Interviewer: Which surface of the protein secretion chaperonin CsaA, from Pseudomonadota, does this nanobody cover?

The target is: MMSCYPDTISWDDFEKIDLRVGIIRSVERNEKARKPAYLLKIDLGDRGEKISSAQITDKYTQDDLIGMQVLCVCNLRPKLVAGVKSEVLVTGIYDDQHHVVLATFNHALKPGSRLR

The starting nanobody is: QVQLVESGGGLVQAGGSLRLSCAASGRDDSVTAMGWFRQAPGKEREFVAAILLKSGSTYYADSVKGRFTISRDNAKNTVYLQMNSLKPEDTAVYYCAAGWVGARFLGLPGLYAYWGQGTQVTVSS

The two are predicted to dock like this:
């Protein structure tokens, strides 16, 4: 399984995924979550403010996160997480310690800008 | 839609003090941080200090820690840099900046969307 690559996709398949820059506006603990998680309010510009539940407490404090640009998947079906409707997925990669490291951008971008 | 105007620069003897002000006008609800950078002739722009607007947390470059203090006026949308125990190596143009910047990235000028025109600080020996 680990040696098996996913199938090739078309450009049309890639374009179906609505990936956008969001700015984290607020961070709260999700007190109802079984595993440590934050509730994030994310500014997606013209798309408005969206909520994401994310298990990212291992590497990030509130000060780290508020103001941070993140890459969001915006067109997944919302997911109910510990009583909260999680509307967007904040993207990241697990490191060697199995902690999430968030995708971000190294220059200022307009909130809601779409990855092409 | 934010304009930043610095003031308070000037000539001061080593060991002296100056207070810089950065008045922000206009509005961008995306802004989460304000800070100060400086640039000496022939050098790259370097981070000095920043304040996170929501938490009030402050961050400093090692070269100024203990001598400089960043603060914010609750009522005036103004950020200050109190510079004490000034040294000749503090001589630079000081720039105010604002952007959406998390604490780990406050030193990266590319993440600041708005910049002032700068104010000269000259510290004589």
């Amino acid at each position: 399984m680990m040696s098996c690559y996913p199938d090739t996709i078309s450009w049309d398949d890639f374009e179906k995924i609505d990936l956008r820059v969001g700015i984290i506006r607020s961070v709260e603990r999700n007190e109802k979550a079984r595993k440590p998680a934050y509730l994030l309010k994310i500014d997606l510009g013209d798309r408005g403010e969206k909520i994401s539940s994310a298990q990212i407490t291992d590497k990030y404090t509130q000060d780290d996160l508020i103001g941070m640009q993140v890459l969001c998947v915006c067109n997944l079906r919302p997911k109910l997480v510990a009583g909260v409707k999680s509307e967007v997925l904040v993207t990241g990669i697990y490191d060697d310690q199995h902690h999430v490291v968030l995708a971000t951008f190294n220059h200022a971008l307009k909130p809601g800008s779409r990855l092409r | 839609q934010v304009q930043l105007v610095e003031s308070g620069g000037g000539l001061v003897q080593a060991g002296g003090s100056l207070r810089l002000s950065c008045a922000a006008s206009g509005r961008d609800d995306s802004v989460t941080a304000m800070g100060w950078f400086r640039q000496a002739p022939g050098k790259e722009r370097e981070f000095v200090a920043a304040i996170l607007l929501k938490s009030g947390s402050t961050y400093y470059a090692d070269s100024v820690k203990g001598r400089f203090t960043i603060s914010r006026d609750n009522a005036k949308n103004t950020v200050y840099l109190q510079m004490n125990s000034l040294k000749p190596e503090d001589t630079a143009v000081y720039y105010c900046a604002a952007g959406w910047v998390g604490a780990r990235f406050l030193g990266l000028p590319g993440l600041y969307a708005y910049w002032g025109q700068g104010t000269q600080v000259t510290v004589s020996s």

Designer: It covers a helical patch at the target's Asp63 and Asp64, strands bearing Ile23, Arg25 and Gly67 to Gln69, and a loop around Ala108. Numbering is sequential along each chain, with no antibody scheme. All structures and binding effects here are computed, not measured. Each step is compared with the baseline, the best design so far.

Interviewer: In the binder's CDR1, Asp29 hydrogen-bonds through its backbone to target Arg25. What does p.Asp29Glu do?

Designer: Predicted affinity is about the same, so aspartate stays. Glutamate keeps the bond, which needs no particular side chain.

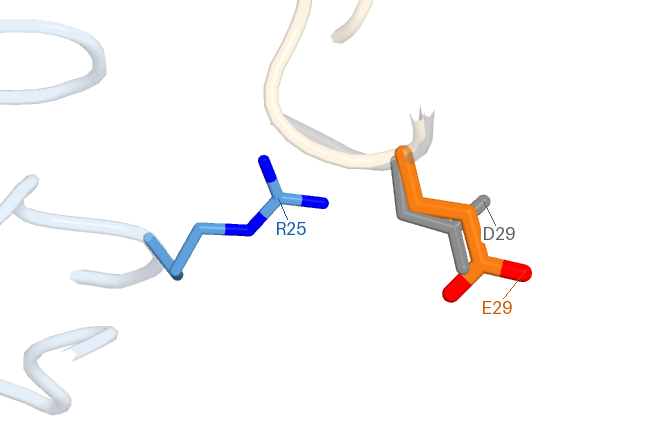
The substitution p.Asp29Glu beside target Arg25, with the old side chain gray, the new one orange and the target blue. Throughout, dashed lines are the polar contacts of just the one model drawn; the discussion ignores those that don't recur across predictions.

Interviewer: Binder Ser30 bonds to target Arg25 through both backbone and side chain. What about p.Ser30Arg?

Designer: It is expected to enhance affinity and joins the baseline. Arginine keeps the backbone bond and lies against target Ile23 and Pro111. Packing by its long chain probably outweighs the lost hydroxyl bond.

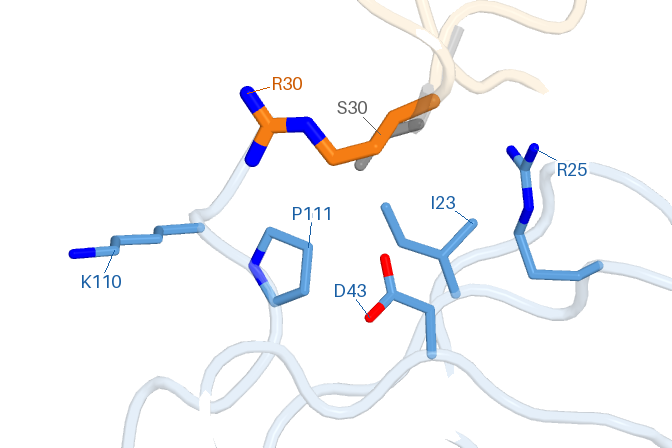
The substitution p.Ser30Arg among target Ile23, Arg25, Asp43, Lys110 and Pro111.

Interviewer: Binder Tyr59 in CDR2 hydrogen-bonds to target Asp63, and Gly110 in CDR3 pairs backbones with target Ala108. How does p.Tyr59Glu with p.Gly110Arg fare?

Designer: The pair comes out far behind in the prediction, with no reliable placement on the target. Glutamate might repel Asp63, or arginine might crowd the loop, but neither effect is isolated.

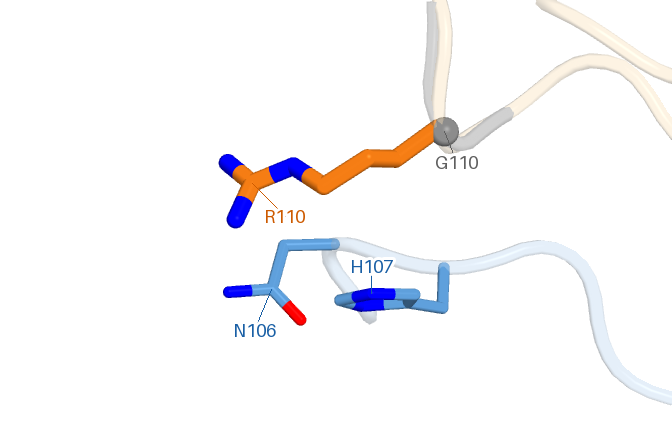
The substitution p.Gly110Arg near target Asn106 and His107.

Interviewer: Binder Lys54 only grazes target Arg25, Ser26 and Ile66, as binder Ala113 does target Ala108. What follows from p.Lys54Tyr and p.Ala113Pro?

Designer: A predicted gain, and both are carried forward. Tyrosine rests on target Gln62 and Ile66, and proline on Ala108. Either may help by turning a glancing contact into close packing.

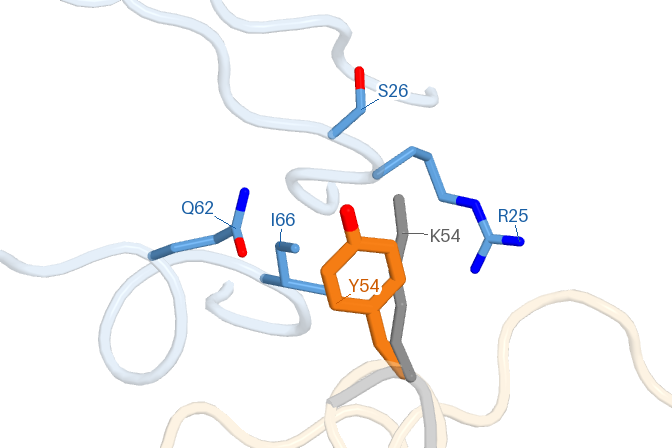
The substitution p.Lys54Tyr with target Arg25, Ser26, Gln62 and Ile66.

Interviewer: Suppose p.Tyr59Ile removes the hydroxyl that bonds to target Asp63, while p.Leu111Gly removes the side chain lying on target Asn106 and His107?

Designer: That is expected to be a much weaker binder, and it is set aside. Its position is uncertain, so losing a polar anchor and loop packing is only a plausible explanation.

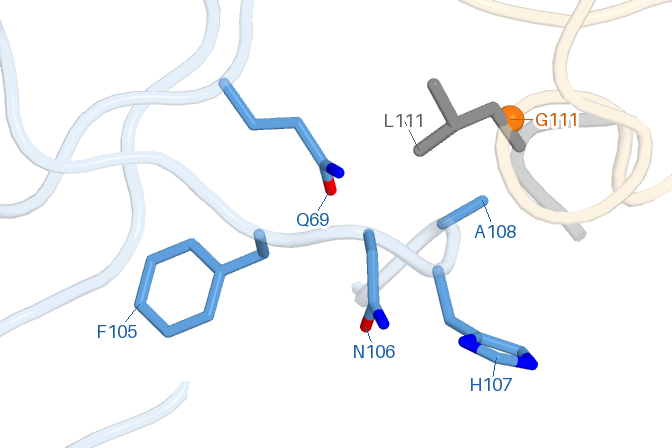
The substitution p.Leu111Gly beside target Gln69 and Phe105 to Ala108.

Interviewer: Binder Arg30 covers target Ile23 and Pro111, while binder Ala103 touches target Asp63 and shares a backbone bond with it. What of p.Arg30Glu plus p.Ala103Asn?

Designer: The predicted loss is large, so the baseline holds. Asparagine adds packing and a hydrogen bond with target Asp64, but glutamate loses arginine's packing, and binder Trp100 loses its bond to target Gln69. Those losses may dominate.

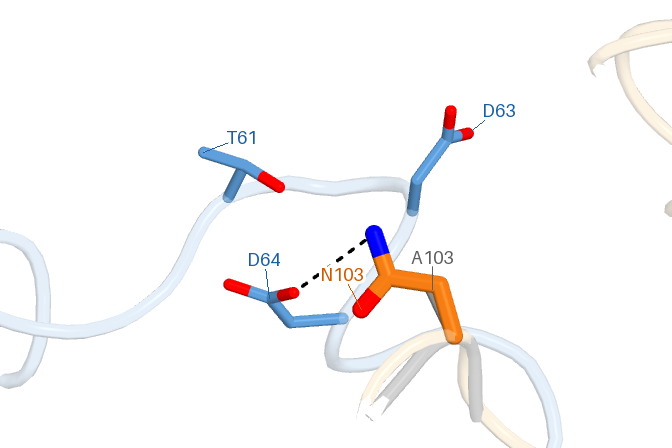
The substitution p.Ala103Asn with target Thr61, Asp63 and Asp64.

Interviewer: Binder Val101 pairs its backbone with target Gly67. How does p.Val101Ala compare?

Designer: It comes out roughly level in the prediction, and valine remains. The bond survives, and binder Leu108 picks up contact with target Asn106. The backbone seems to matter more here than valine's branches.

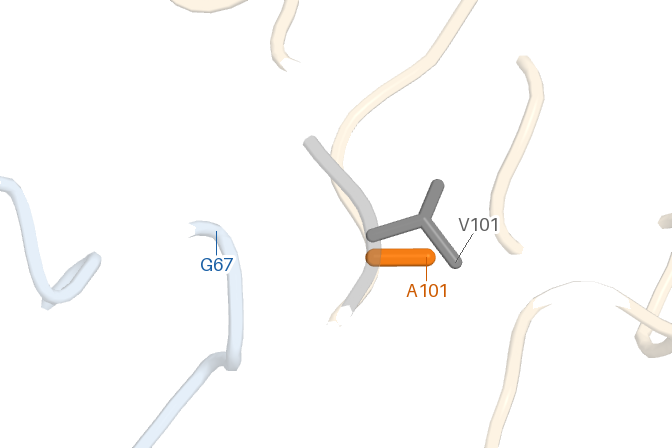
The substitution p.Val101Ala beside target Gly67.

Interviewer: Take p.Arg30Glu, p.Tyr54Leu and p.Leu111Tyr together. On the target, the old arginine touches Ile23 and Pro111, the tyrosine Gln62 and Ile66, and the leucine Asn106 and His107.

Designer: They are expected to reduce affinity sharply, and none is kept. Binder Tyr111 bonds to the backbone of target Phe105 and lies against it and Asn106. However, binder Glu30 keeps only its backbone bond, Leu54 touches only target Ile66, and Trp100 loses both bonding and packing with target Gln69. Both designs with Glu30 disturb that tryptophan, which makes the glutamate a suspect.

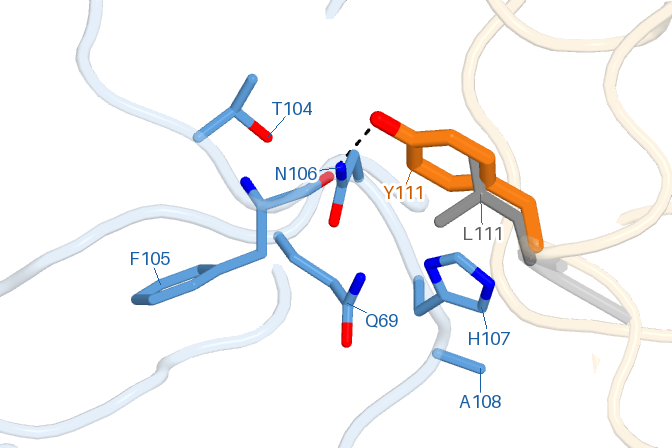
The substitution p.Leu111Tyr near target Gln69 and Thr104 to Ala108.

Interviewer: Binder Leu52 sits against target Asp63. What happens with p.Leu52Phe?

Designer: It comes out behind in the prediction, so leucine stays. The ring keeps that contact and also reaches target Ile66, so the contacts do not explain the loss.

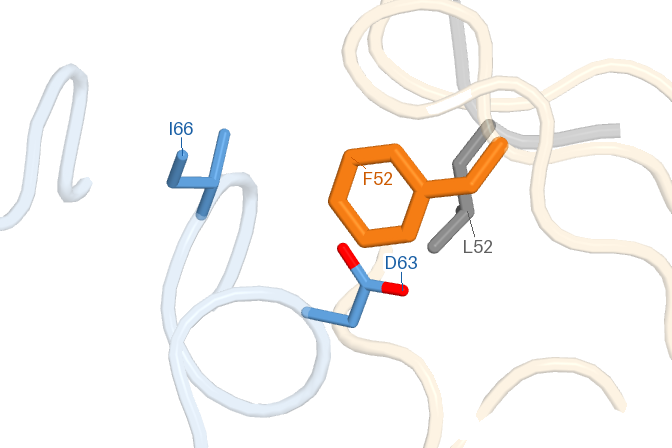
The substitution p.Leu52Phe with target Asp63 and Ile66.

Interviewer: And p.Ser57Arg, where the serine hydrogen-bonds to target Asp63?

Designer: Expected affinity hardly moves, and serine is retained. Arginine forms a salt bridge with Asp63, whose benefit may be offset by the cost of desolvating and ordering a long, charged side chain.

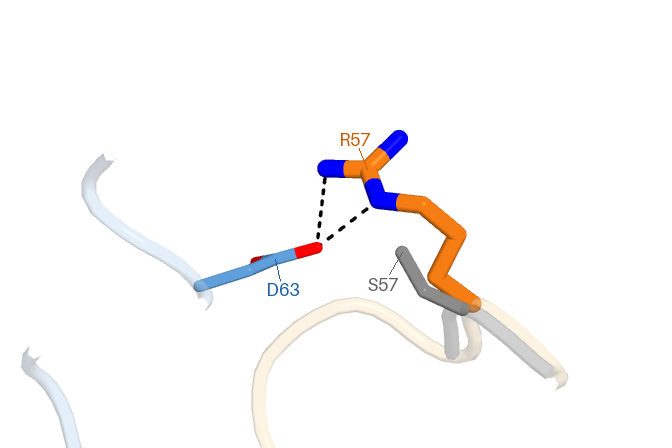
The substitution p.Ser57Arg beside target Asp63.

Interviewer: Binder Ser57 and Tyr59 both bond to target Asp63, and binder Pro113 rests on target Ala108. What do p.Ser57Phe, p.Tyr59Trp and p.Pro113Gly give?

Designer: A large predicted loss, leaving the baseline in place. No dependable bound arrangement emerges. Bulky rings may serve the aspartate poorly compared with hydroxyls, and glycine may loosen CDR3.

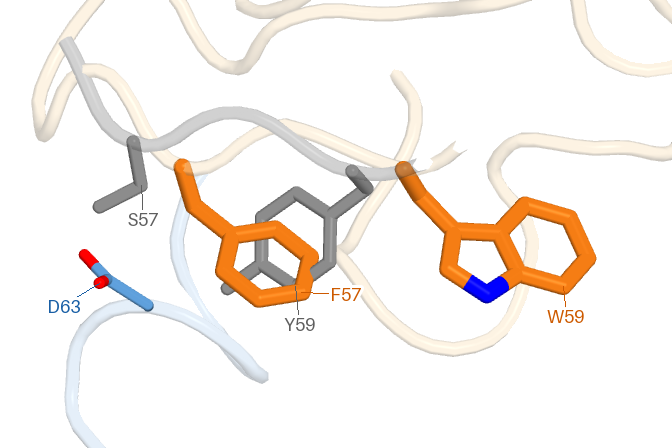
The substitutions p.Ser57Phe and p.Tyr59Trp around target Asp63.

Interviewer: Back at binder Asp29, whose backbone bonds to target Arg25, what does p.Asp29Asn change?

Designer: Essentially nothing in predicted affinity, so it is not adopted. The bond persists, and the negative charge appears dispensable.

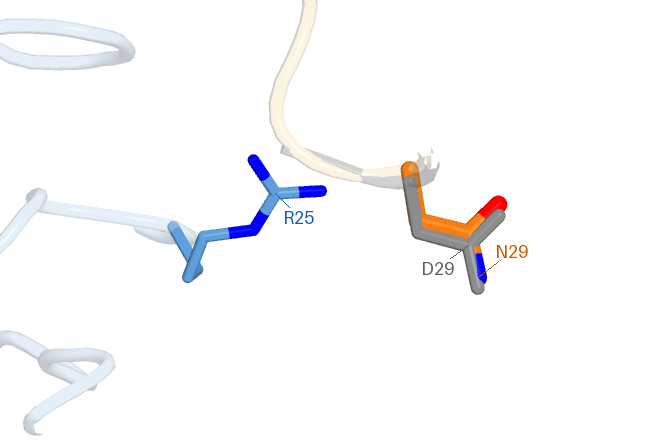
The substitution p.Asp29Asn beside target Arg25.

Interviewer: Binder Thr32 touches target Gly67, while binder Ala103 and Gly110 pair backbones with target Asp63 and Ala108. How about p.Thr32Asn, p.Ala103Pro and p.Gly110Thr?

Designer: This design falls far behind in the prediction and is dropped. It cannot be placed with confidence. Proline lacks an amide hydrogen and could break the backbone bond to Asp63, though this step cannot separate the three substitutions.

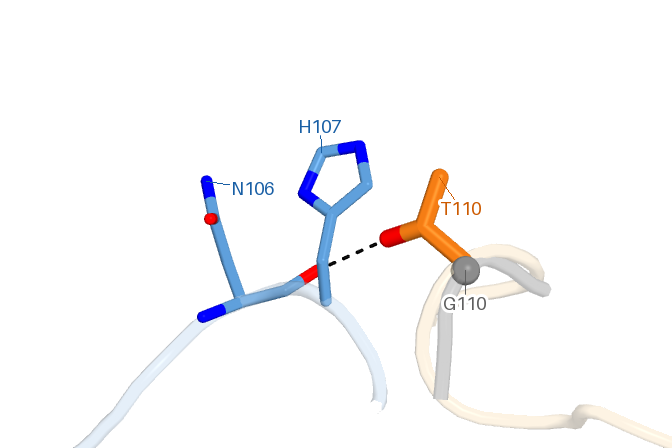
The substitution p.Gly110Thr near target Asn106 and His107.

Interviewer: Consider p.Asp29Glu, p.Tyr59Arg and p.Phe105Val. The first two old residues bond to target Arg25 and Asp63, and the phenylalanine lies on target Met68 and Thr104.

Designer: A much weaker binder is expected, so the baseline stands. Glutamate keeps the backbone bond and arginine makes a salt bridge with Asp63, but valine finds no lasting contact, and binder Arg104 loses its packing against target Tyr60. Since p.Asp29Glu alone is neutral, the other substitutions are likelier causes.

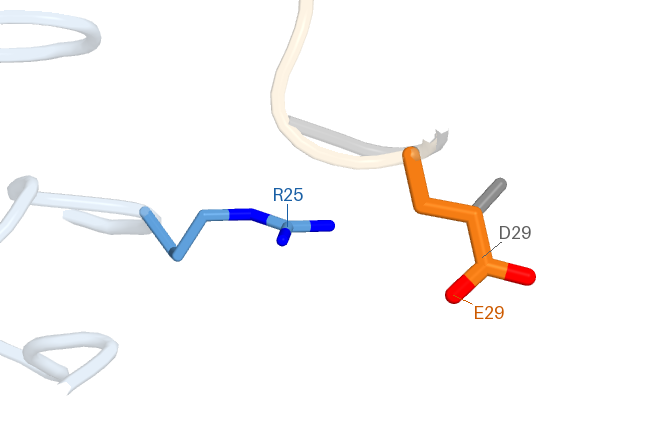
The substitution p.Asp29Glu next to target Arg25.

Interviewer: What about p.Tyr54Glu, p.Phe105Ile and p.Leu111Tyr? The old side chains meet target Gln62 and Ile66, Met68 and Thr104, and Asn106 and His107, respectively.

Designer: Together they are expected to reduce affinity greatly, and are discarded. There is no trustworthy model of the complex, but altering three packing sites at once may spoil the fit.

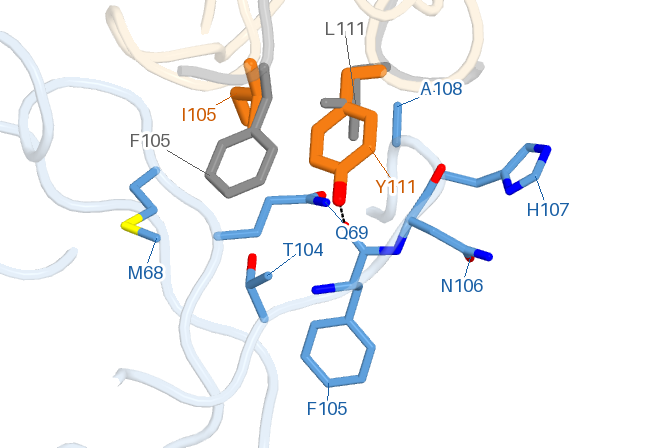
The substitutions p.Leu111Tyr and p.Phe105Ile with target Met68, Gln69 and Thr104 to Ala108.

Interviewer: How do p.Arg30Lys, p.Tyr54Ser and p.Gly110Thr fare? On the target, the arginine covers Ile23 and Pro111, the tyrosine covers Gln62 and Ile66, and the glycine bonds to Ala108.

Designer: They come out ahead in the prediction, and all three enter the baseline. Lysine preserves arginine's contacts, while serine merely brushes Ile66. Threonine keeps the Ala108 bond, adds one to the backbone of target Asn106 and leans on target His107. Binder Leu108 also meets Asn106. The added loop contacts plausibly explain the gain, although threonine is never tested alone.

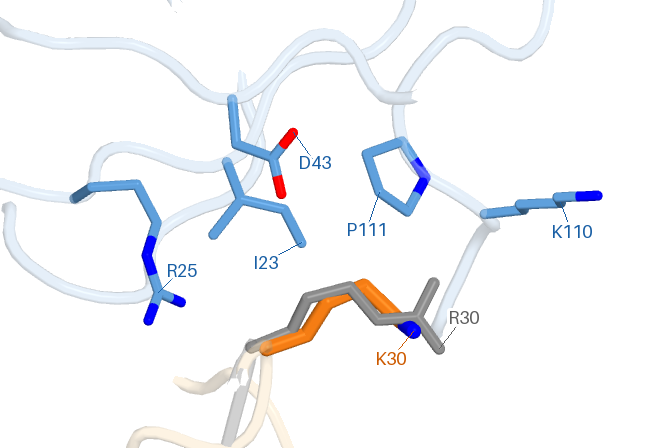
The substitution p.Arg30Lys among target Ile23, Arg25, Asp43, Lys110 and Pro111.

Interviewer: Binder Lys30 now touches target Ile23 and Pro111 and bonds to Arg25, and binder Val101 pairs backbones with target Gly67. What comes of p.Lys30Asp with p.Val101Thr?

Designer: A predicted loss, so neither is kept. The existing contacts remain, aspartate adds a salt bridge to Arg25, and binder Trp100 gains packing with target Leu109. But the aspartate also sits close to target Asp43, and that repulsion may outweigh the additions. Threonine could contribute too.

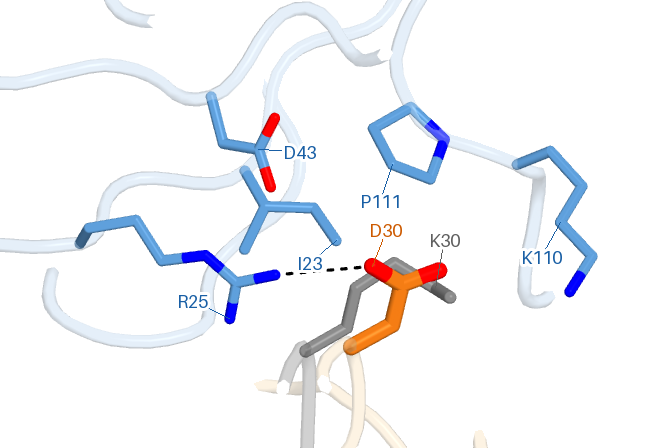
The substitution p.Lys30Asp among target Ile23, Arg25, Asp43, Lys110 and Pro111.

Interviewer: Which design is best overall?

Designer: The one carrying p.Ser30Lys, p.Lys54Ser, p.Gly110Thr and p.Ala113Pro relative to the start. It is expected to be a much stronger binder than the original, with moderate confidence in its modelled interface.

Its sequence is: QVQLVESGGGLVQAGGSLRLSCAASGRDDKVTAMGWFRQAPGKEREFVAAILLSSGSTYYADSVKGRFTISRDNAKNTVYLQMNSLKPEDTAVYYCAAGWVGARFLGLPTLYPYWGQGTQVTVSS

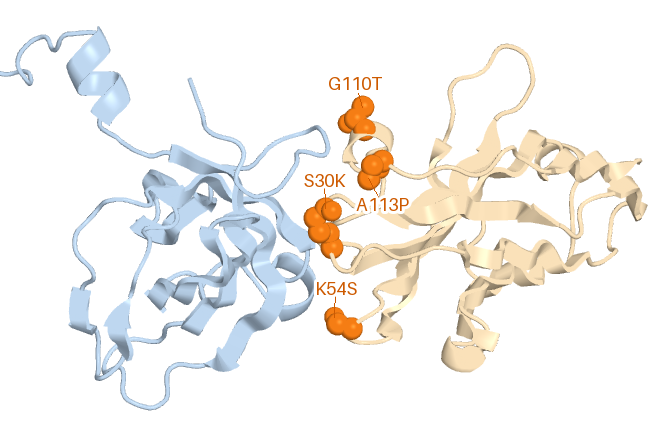
The whole final complex, with the target pale blue, the binder pale orange and side chains that differ from the start as orange spheres.

Interviewer: So what does this target want from a binder?

Designer: The predictions favor keeping the hydroxyls of binder Ser55, Ser57 and Tyr59 around target Asp63, with binder Arg104 pairing with target Asp64. CDR3 supplies packing through Trp100, Phe105 and Leu111, and backbone bonds through positions 101, 103 and 110. Binder position 30 does best with a long, positive side chain that reaches target Ile23 and Pro111. Binder Thr110 and Pro113 appear to suit the target's loop from Asn106 to Ala108, though each arrives with other substitutions. Binder positions 29, 57 and 101 tolerate the single changes tried, and 54 need not be aromatic.

The predictions disfavor phenylalanine at binder position 52. They also disfavor every design with an acid at 30 or a replacement for Tyr59, Ala103, Phe105 or Leu111, although that evidence comes only from combined substitutions. An extra contact or salt bridge is not by itself enough for a predicted gain.